The target is the plasmid stabilization system protein ParE from Opitutaceae. The site lies mostly on helices, with one strand contributing, and mixes hydrophobic side chains with charged and polar ones.

Target sequence: MKASFNRLAEAELIAAARYLQTEAGLGREFLNEYQAWEGRTRRFPASCPEIAPGVRCGFLKRFKYHVTYTIRGDTLRILYVRSARQAPLRNLLRG

The starting binder, a nanobody (VHH): QVQLQESGGGLVQPGGSLRLSCAASGTTIIFSAMGWYRQAPGKERELVASITVLSTIEYAESVEGRFTISRDNVKNTLYLQMNSLKPEDTAMYYCRDNIDGSWGQGTQVTVSS

Modelled complex:
Amino acid sequence: MKASFNRLAEAELIAAARYLQTEAGLGREFLNEYQAWEGRTRRFPASCPEIAPGVRCGFLKRFKYHVTYTIRGDTLRILYVRSARQAPLRNLLRG
Amino acid sequence: QVQLQESGGGLVQPGGSLRLSCAASGTTIIFSAMGWYRQAPGKERELVASITVLSTIEYAESVEGRFTISRDNVKNTLYLQMNSLKPEDTAMYYCRDNIDGSWGQGTQVTVSS
């Protein structure tokens, strides 16, 4: 199974890594946790709970980030990467 | 302010090799998405190779198997190793930070007998 990013989600992943690097020197460690989560989720794409029809949300336990995605054929489509401290998503308008 | 400076271009015979470098400042390239683009005279600028923050790499079909993108965290430098060069690879080559949209000034690659 492949993975692809919505453009805004890619920017969010990068912003998170940069923020964690600046605040704690842990930008690479954040990216490592994301990659491990993505690797598992590409193997078991239905393993994360649905938060809306066809939209699932995983959790990066160490850094407390939510990763919201959908499954499109053979592709895991990443829609959002958000800190758990942010307000919950109200509108899931990304594709 | 992001600044990108390309180097390593030049004149080379068909079948030859070049390595392009893009030194970056004002950004940390391992925490960005980076790309190499090229523009031949009278043509539009096209993607040659890209690398994401997760090290996912894409190549233009015309260069796959011949070109290799890489980066060096210590030097904050993006590379393009260009092997088996062909006359149709002749172009100005540009480095880009695809997140903030910054471009370098370009380095010329000319492949001719």

Residues are numbered sequentially along each chain, not by an antibody scheme. All structures and binding outcomes here are computed; none is measured. Each variant is built on the working design, the best so far, which at first is the starting nanobody.

## Variant 1: positions 53, 54 and 97

Carrying V to T at position 53, L to F at 54 and D to N at 97, the nanobody is predicted to bind far more weakly than the working design. No reliable pose emerges. In the working design, CDR2 residue V53 rests against target I14 and L31, and L54 against target F5, L13, Y34 and Q35, while D97 only grazes target R18. Added polarity or bulk may disturb this hydrophobic fit, but the edits cannot be judged separately.

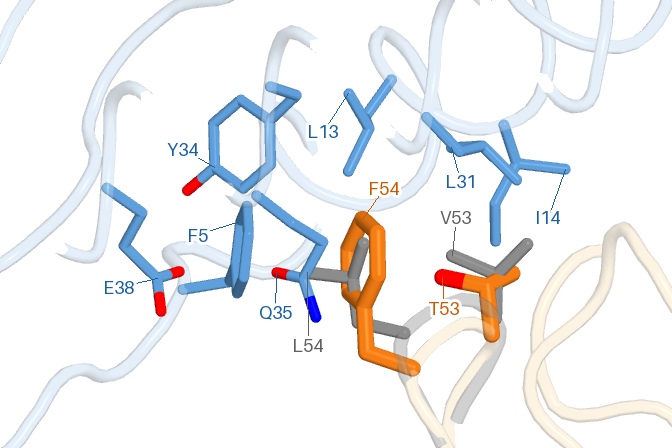
Binder edits L to F at 54 and V to T at 53 near target F5, I14, L31 and Y34, with old side chains gray, new ones orange and target residues blue. Dashes in these pictures mark polar contacts in a single prediction; the description keeps to bonds found in a majority of the models.

## Variant 2: position 101

Predicted affinity after G to E at position 101 stands about level with that of the working design. Neither residue at this CDR3 position keeps a steady target contact, which probably explains the indifference. The edit is not kept.

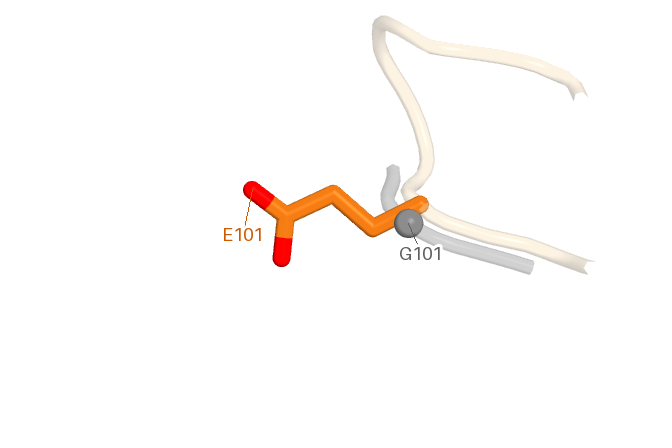
G to E at binder position 101, with no target residue close enough to draw.

## Variant 3: positions 32, 33 and 54

This variant has S to Y at position 32, A to S at 33 and L to Q at 54, and is modelled as the weaker binder. The pose changes. In CDR1, Y32 gives up serine's hydrogen bond to target R18 and meets target L13, L31 and Q35, while S33 touches target I14. Q54 retains target F5 and hydrogen-bonds through the backbone to target E10, but loses leucine's other partners. The new contacts apparently do not repay the old.

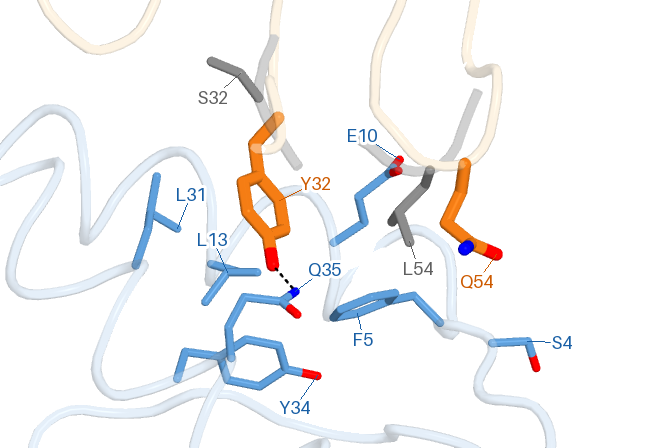
Binder edits L to Q at 54 and S to Y at 32 near target F5, E10, L31 and Q35, with the old binder laid onto the new pose.

## Variant 4: positions 33, 54 and 99

The expected outcome of A to Y at position 33, L to V at 54 and I to L at 99 is a large loss of binding. No dependable pose is found. Binder A33 only brushes target E10 and I14, and CDR3 residue I99 leans on target I14. Tyrosine may be too large for alanine's place, though any of the edits could be responsible.

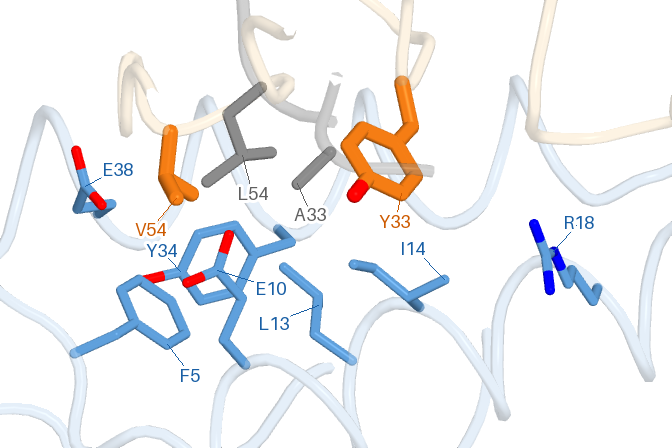
Binder edits L to V at 54 and A to Y at 33 near target F5, E10, I14 and Y34.

## Variant 5: positions 30 and 100

Where I to E at position 30 and D to T at 100 are made, predicted affinity climbs. In CDR1, I30 merely lies against target R28; glutamate keeps that contact and adds a salt bridge. Binder T27 and F31 gain contacts with target R18, although binder R71 now sits near the like charge of target R28. Position 100 has no steady contact either way, so the salt bridge is the likelier, though unproven, cause. This becomes the working design.

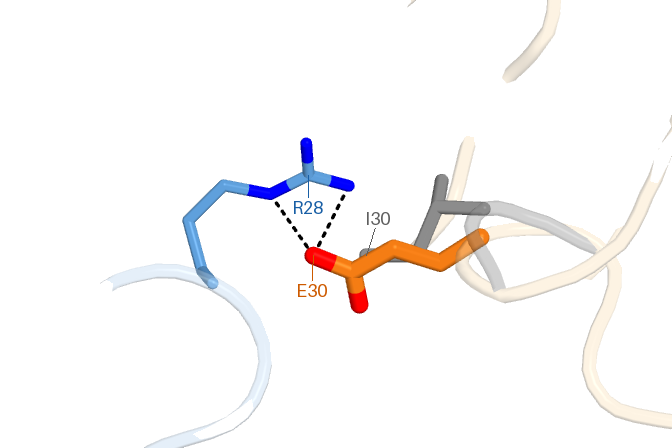
I to E at binder position 30, beside target R28.

## Variant 6: positions 28 and 52

With T to A at position 28 and T to K at 52, the nanobody is predicted to be a far weaker binder. Position 28 only skims target R18 in either form. K52 turns a glancing contact with target E10 into a salt bridge, but binder E30 loses its packing against target R28, and F31 against target A17 and R18. A new charge pair may be worth little if CDR1 loosens.

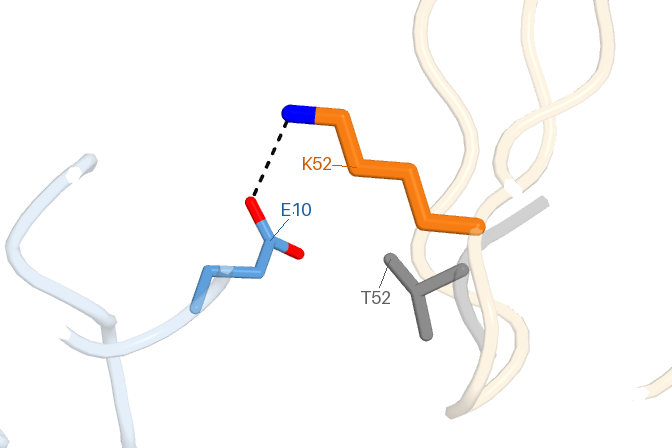
T to K at binder position 52, beside target E10.

## Variant 7: position 34

Computed affinity after M to L at position 34 stands above that of the working design. Neither side chain at this CDR1 position steadily touches the target, yet binder I99 gains contacts with target E10 and A11. The effect seems indirect, perhaps through internal packing that positions the loops. L34 is carried forward.

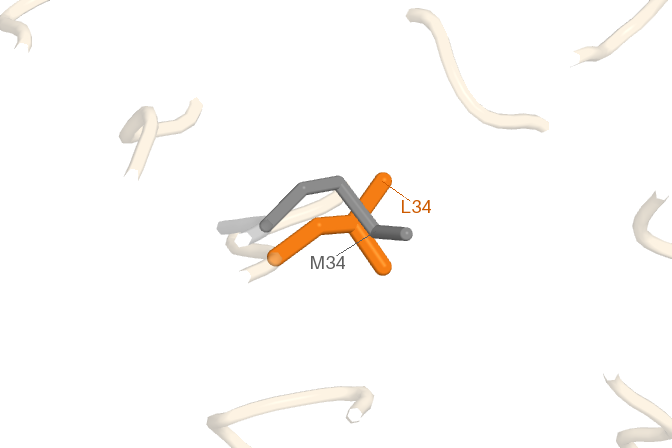
M to L at binder position 34, with no target residue within drawing range.

## Variant 8: positions 30 and 54

Built with E to D at position 30 and L to D at 54, this variant is predicted to be much the weaker binder. Its placement is uncertain. Aspartate keeps the charge of binder E30 but has less reach toward target R28. At 54 it brings charge to where leucine meets target F5, L13, L31, Y34 and Q35, a largely hydrophobic patch. Either edit could be costly.

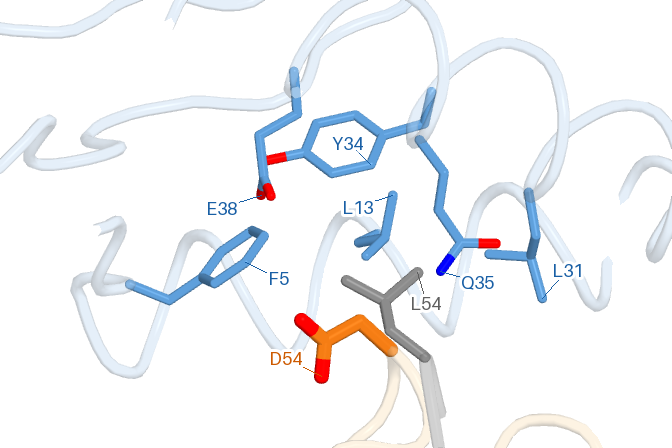
L to D at binder position 54 near target F5, L13, L31 and Y34, with the variant laid onto the earlier design's pose.

## Variant 9: position 31

The modelled outcome of F to I at position 31 is a steep loss of binding. No credible pose remains. Binder F31 lies against target A17, R18, Q21, G27 and L31, with a backbone hydrogen bond to R18. Isoleucine is also hydrophobic, so this lone edit suggests that the flat ring's shape and reach matter.

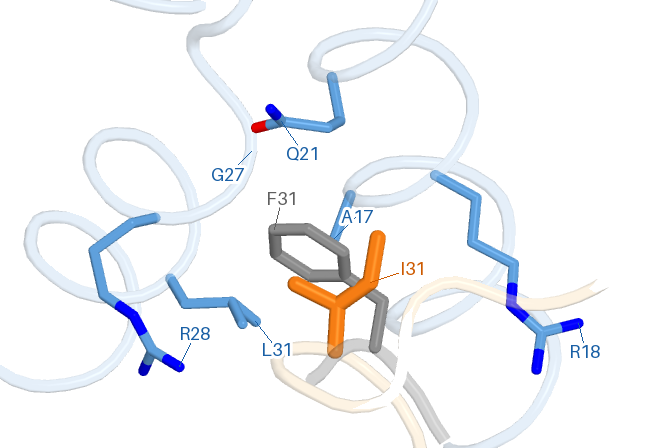
F to I at binder position 31, near target A17, R18, Q21, G27 and L31.

## Variant 10: positions 31, 33 and 53

Where F to Y at position 31, A to L at 33 and V to E at 53 are made, predicted affinity falls sharply. The model settles on no trustworthy pose. The edits add a hydroxyl to the binder's ring, enlarge a residue close to target E10 and I14, and put charge where valine meets target L13, I14 and L31. Burying that charge is a plausible penalty, but it is not isolated.

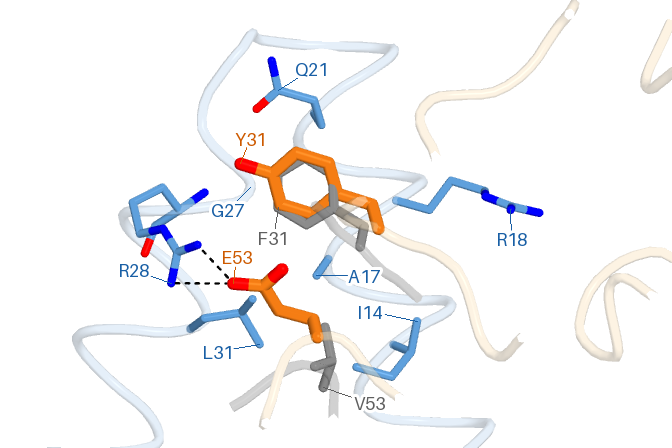
Binder edits F to Y at 31 and V to E at 53 near target I14, A17, Q21 and L31.

## Variant 11: positions 27, 30 and 31

Carrying T to L at position 27, E to I at 30 and F to W at 31, the nanobody is expected to bind far more weakly. W31 retains all of phenylalanine's contacts and adds target R28. However, L27 loses threonine's hydrogen bond to target R18, and I30 loses the salt bridge to target R28. Those polar losses may explain the result, though tryptophan could also fit poorly.

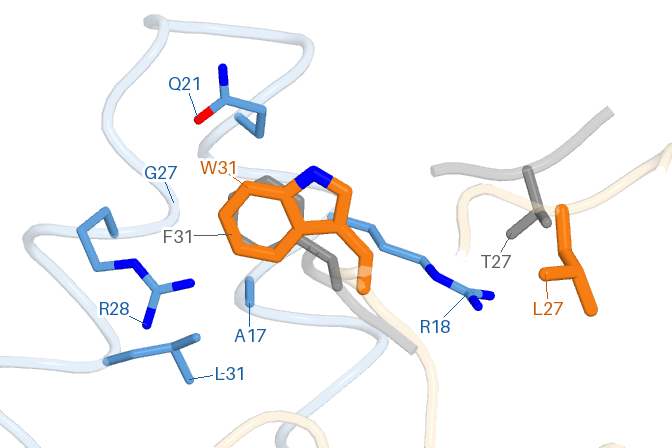
Binder edits F to W at 31 and T to L at 27 near target A17, R18, Q21 and R28.

## Variant 12: positions 31 and 53

Predicted affinity after F to W at position 31 and V to E at 53 stands far below that of the working design. No reliable pose is obtained. Since W31 can be placed in variant 11, suspicion falls on glutamate facing target L13, I14 and L31, without clearing tryptophan.

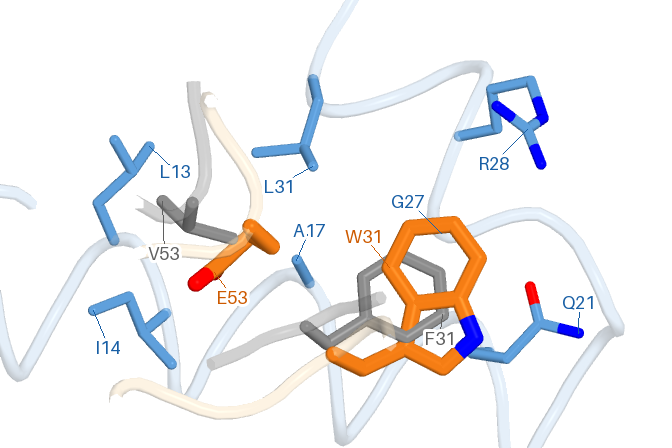
Binder edits F to W at 31 and V to E at 53 near target L13, I14, A17 and L31.

## Variant 13: positions 54, 55 and 98

This variant has L to V at position 54, S to D at 55 and N to E at 98, and is modelled as the stronger binder. V54 gives up target L13 and L31, keeps F5, Y34 and Q35, and restores the starting design's backbone hydrogen bond to Q35. Binder T52 now meets target F5 and E10, and T28 gains a backbone hydrogen bond to target R18.

Positions 55 and 98 lack steady contacts before and after. Valine may let CDR2 settle closer, or the added acids may suit an arginine-rich target. Valine's tolerance here suggests that the other edits contribute to the loss in variant 4. All three edits enter the working design.

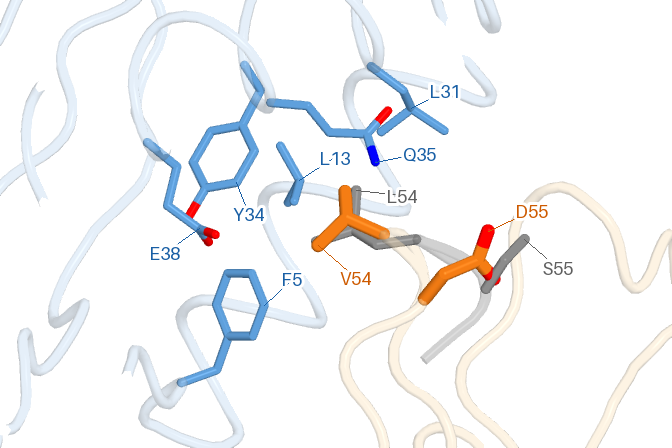
Binder edits L to V at 54 and S to D at 55 near target F5, L13, Y34 and Q35.

## Variant 14: positions 28, 31 and 32

The computed outcome of T to K at position 28, F to N at 31 and S to T at 32 is a large loss of binding. The pose becomes uncertain. All three original residues hydrogen-bond to target R18, T28 and F31 through the backbone. Lysine brings like charge near that arginine and asparagine removes the ring, either of which could unseat CDR1.

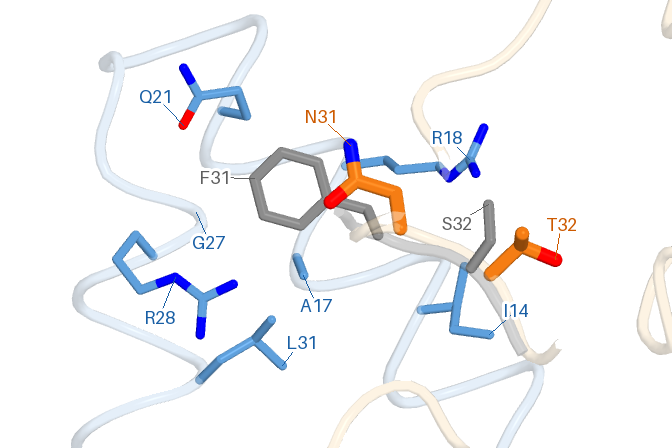
Binder edits F to N at 31 and S to T at 32 near target A17, R18 and Q21, with the variant laid onto the earlier design's pose.

## Variant 15: positions 30, 53 and 54

Where E to K at position 30, V to Y at 53 and V to N at 54 are made, predicted affinity drops steeply. No convincing pose results. Lysine reverses the charge paired with target R28, tyrosine may crowd target L13, I14 and L31, and asparagine is polar where valine meets target F5 and Y34. Their separate costs are unknown.

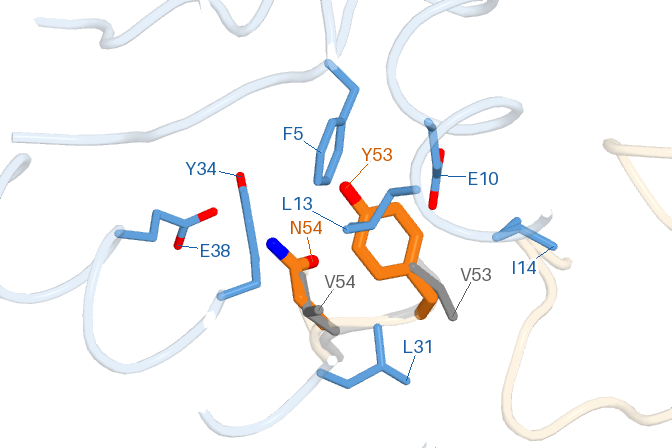
Binder edits V to Y at 53 and V to N at 54 near target F5, I14, L31 and Y34, with the variant laid onto the earlier design's pose.

## Variant 16: position 53

Carrying V to A at position 53, the nanobody is predicted to be a far weaker binder. Alanine retains target I14 but loses L13, L31 and the backbone hydrogen bond to E10. Binder V54 picks up target L31, while T28 loses its bond to target R18 and T52 its contact with target E10. Valine's two methyl groups appear to fill space that seats both loops.

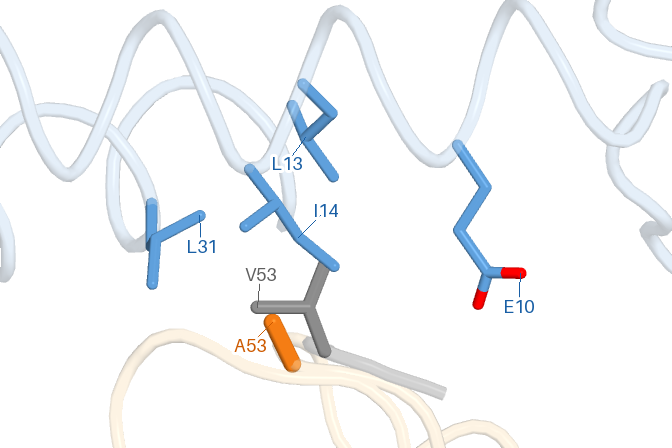
V to A at binder position 53, near target E10, L13, I14 and L31.

## What the target asks of a binder

The best design is variant 13, which carries E30, L34, V54, D55, E98 and T100. It is predicted to bind far better than the starting nanobody, with a confidently modelled interface.

Final sequence: QVQLQESGGGLVQPGGSLRLSCAASGTTIEFSALGWYRQAPGKERELVASITVVDTIEYAESVEGRFTISRDNVKNTLYLQMNSLKPEDTAMYYCRDEITGSWGQGTQVTVSS

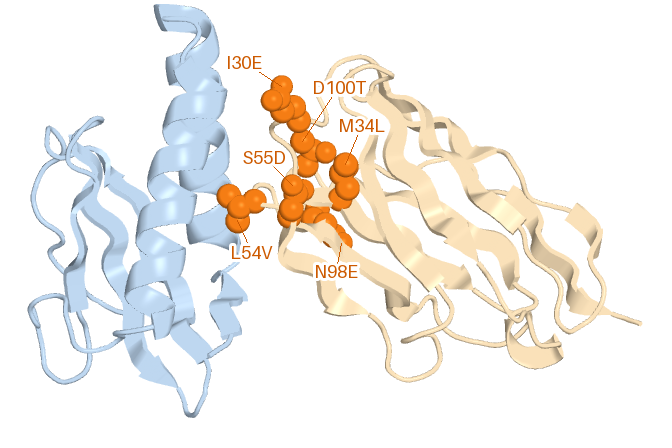
The final complex, with the target pale blue, the binder pale orange and side chains that differ from the start as orange spheres.

The predictions favor two well-fitted hydrophobic anchors on the binder: phenylalanine at 31, against target A17, R18, Q21, G27 and L31, and valine at 53, against target L13, I14 and L31. Each has the support of a single-edit variant. Beside them, an aliphatic residue at 54 suits target F5 and Y34, and I99 covers target A11 and I14.

Around this core, the favored designs pair binder E30 with target R28 and hydrogen-bond to target R18 through T27, T28, F31 and S32. They keep alanine at 33 and threonine at 52, with leucine at 34 apparently helping indirectly.

The predictions argue against replacing the ring at 31 or shrinking the valine at 53. On weaker evidence from combined edits, they also disfavor polar, charged or aromatic residues at 53 and 54, bulk at 32 and 33, lysine at 52, and loss of the glutamate at 30.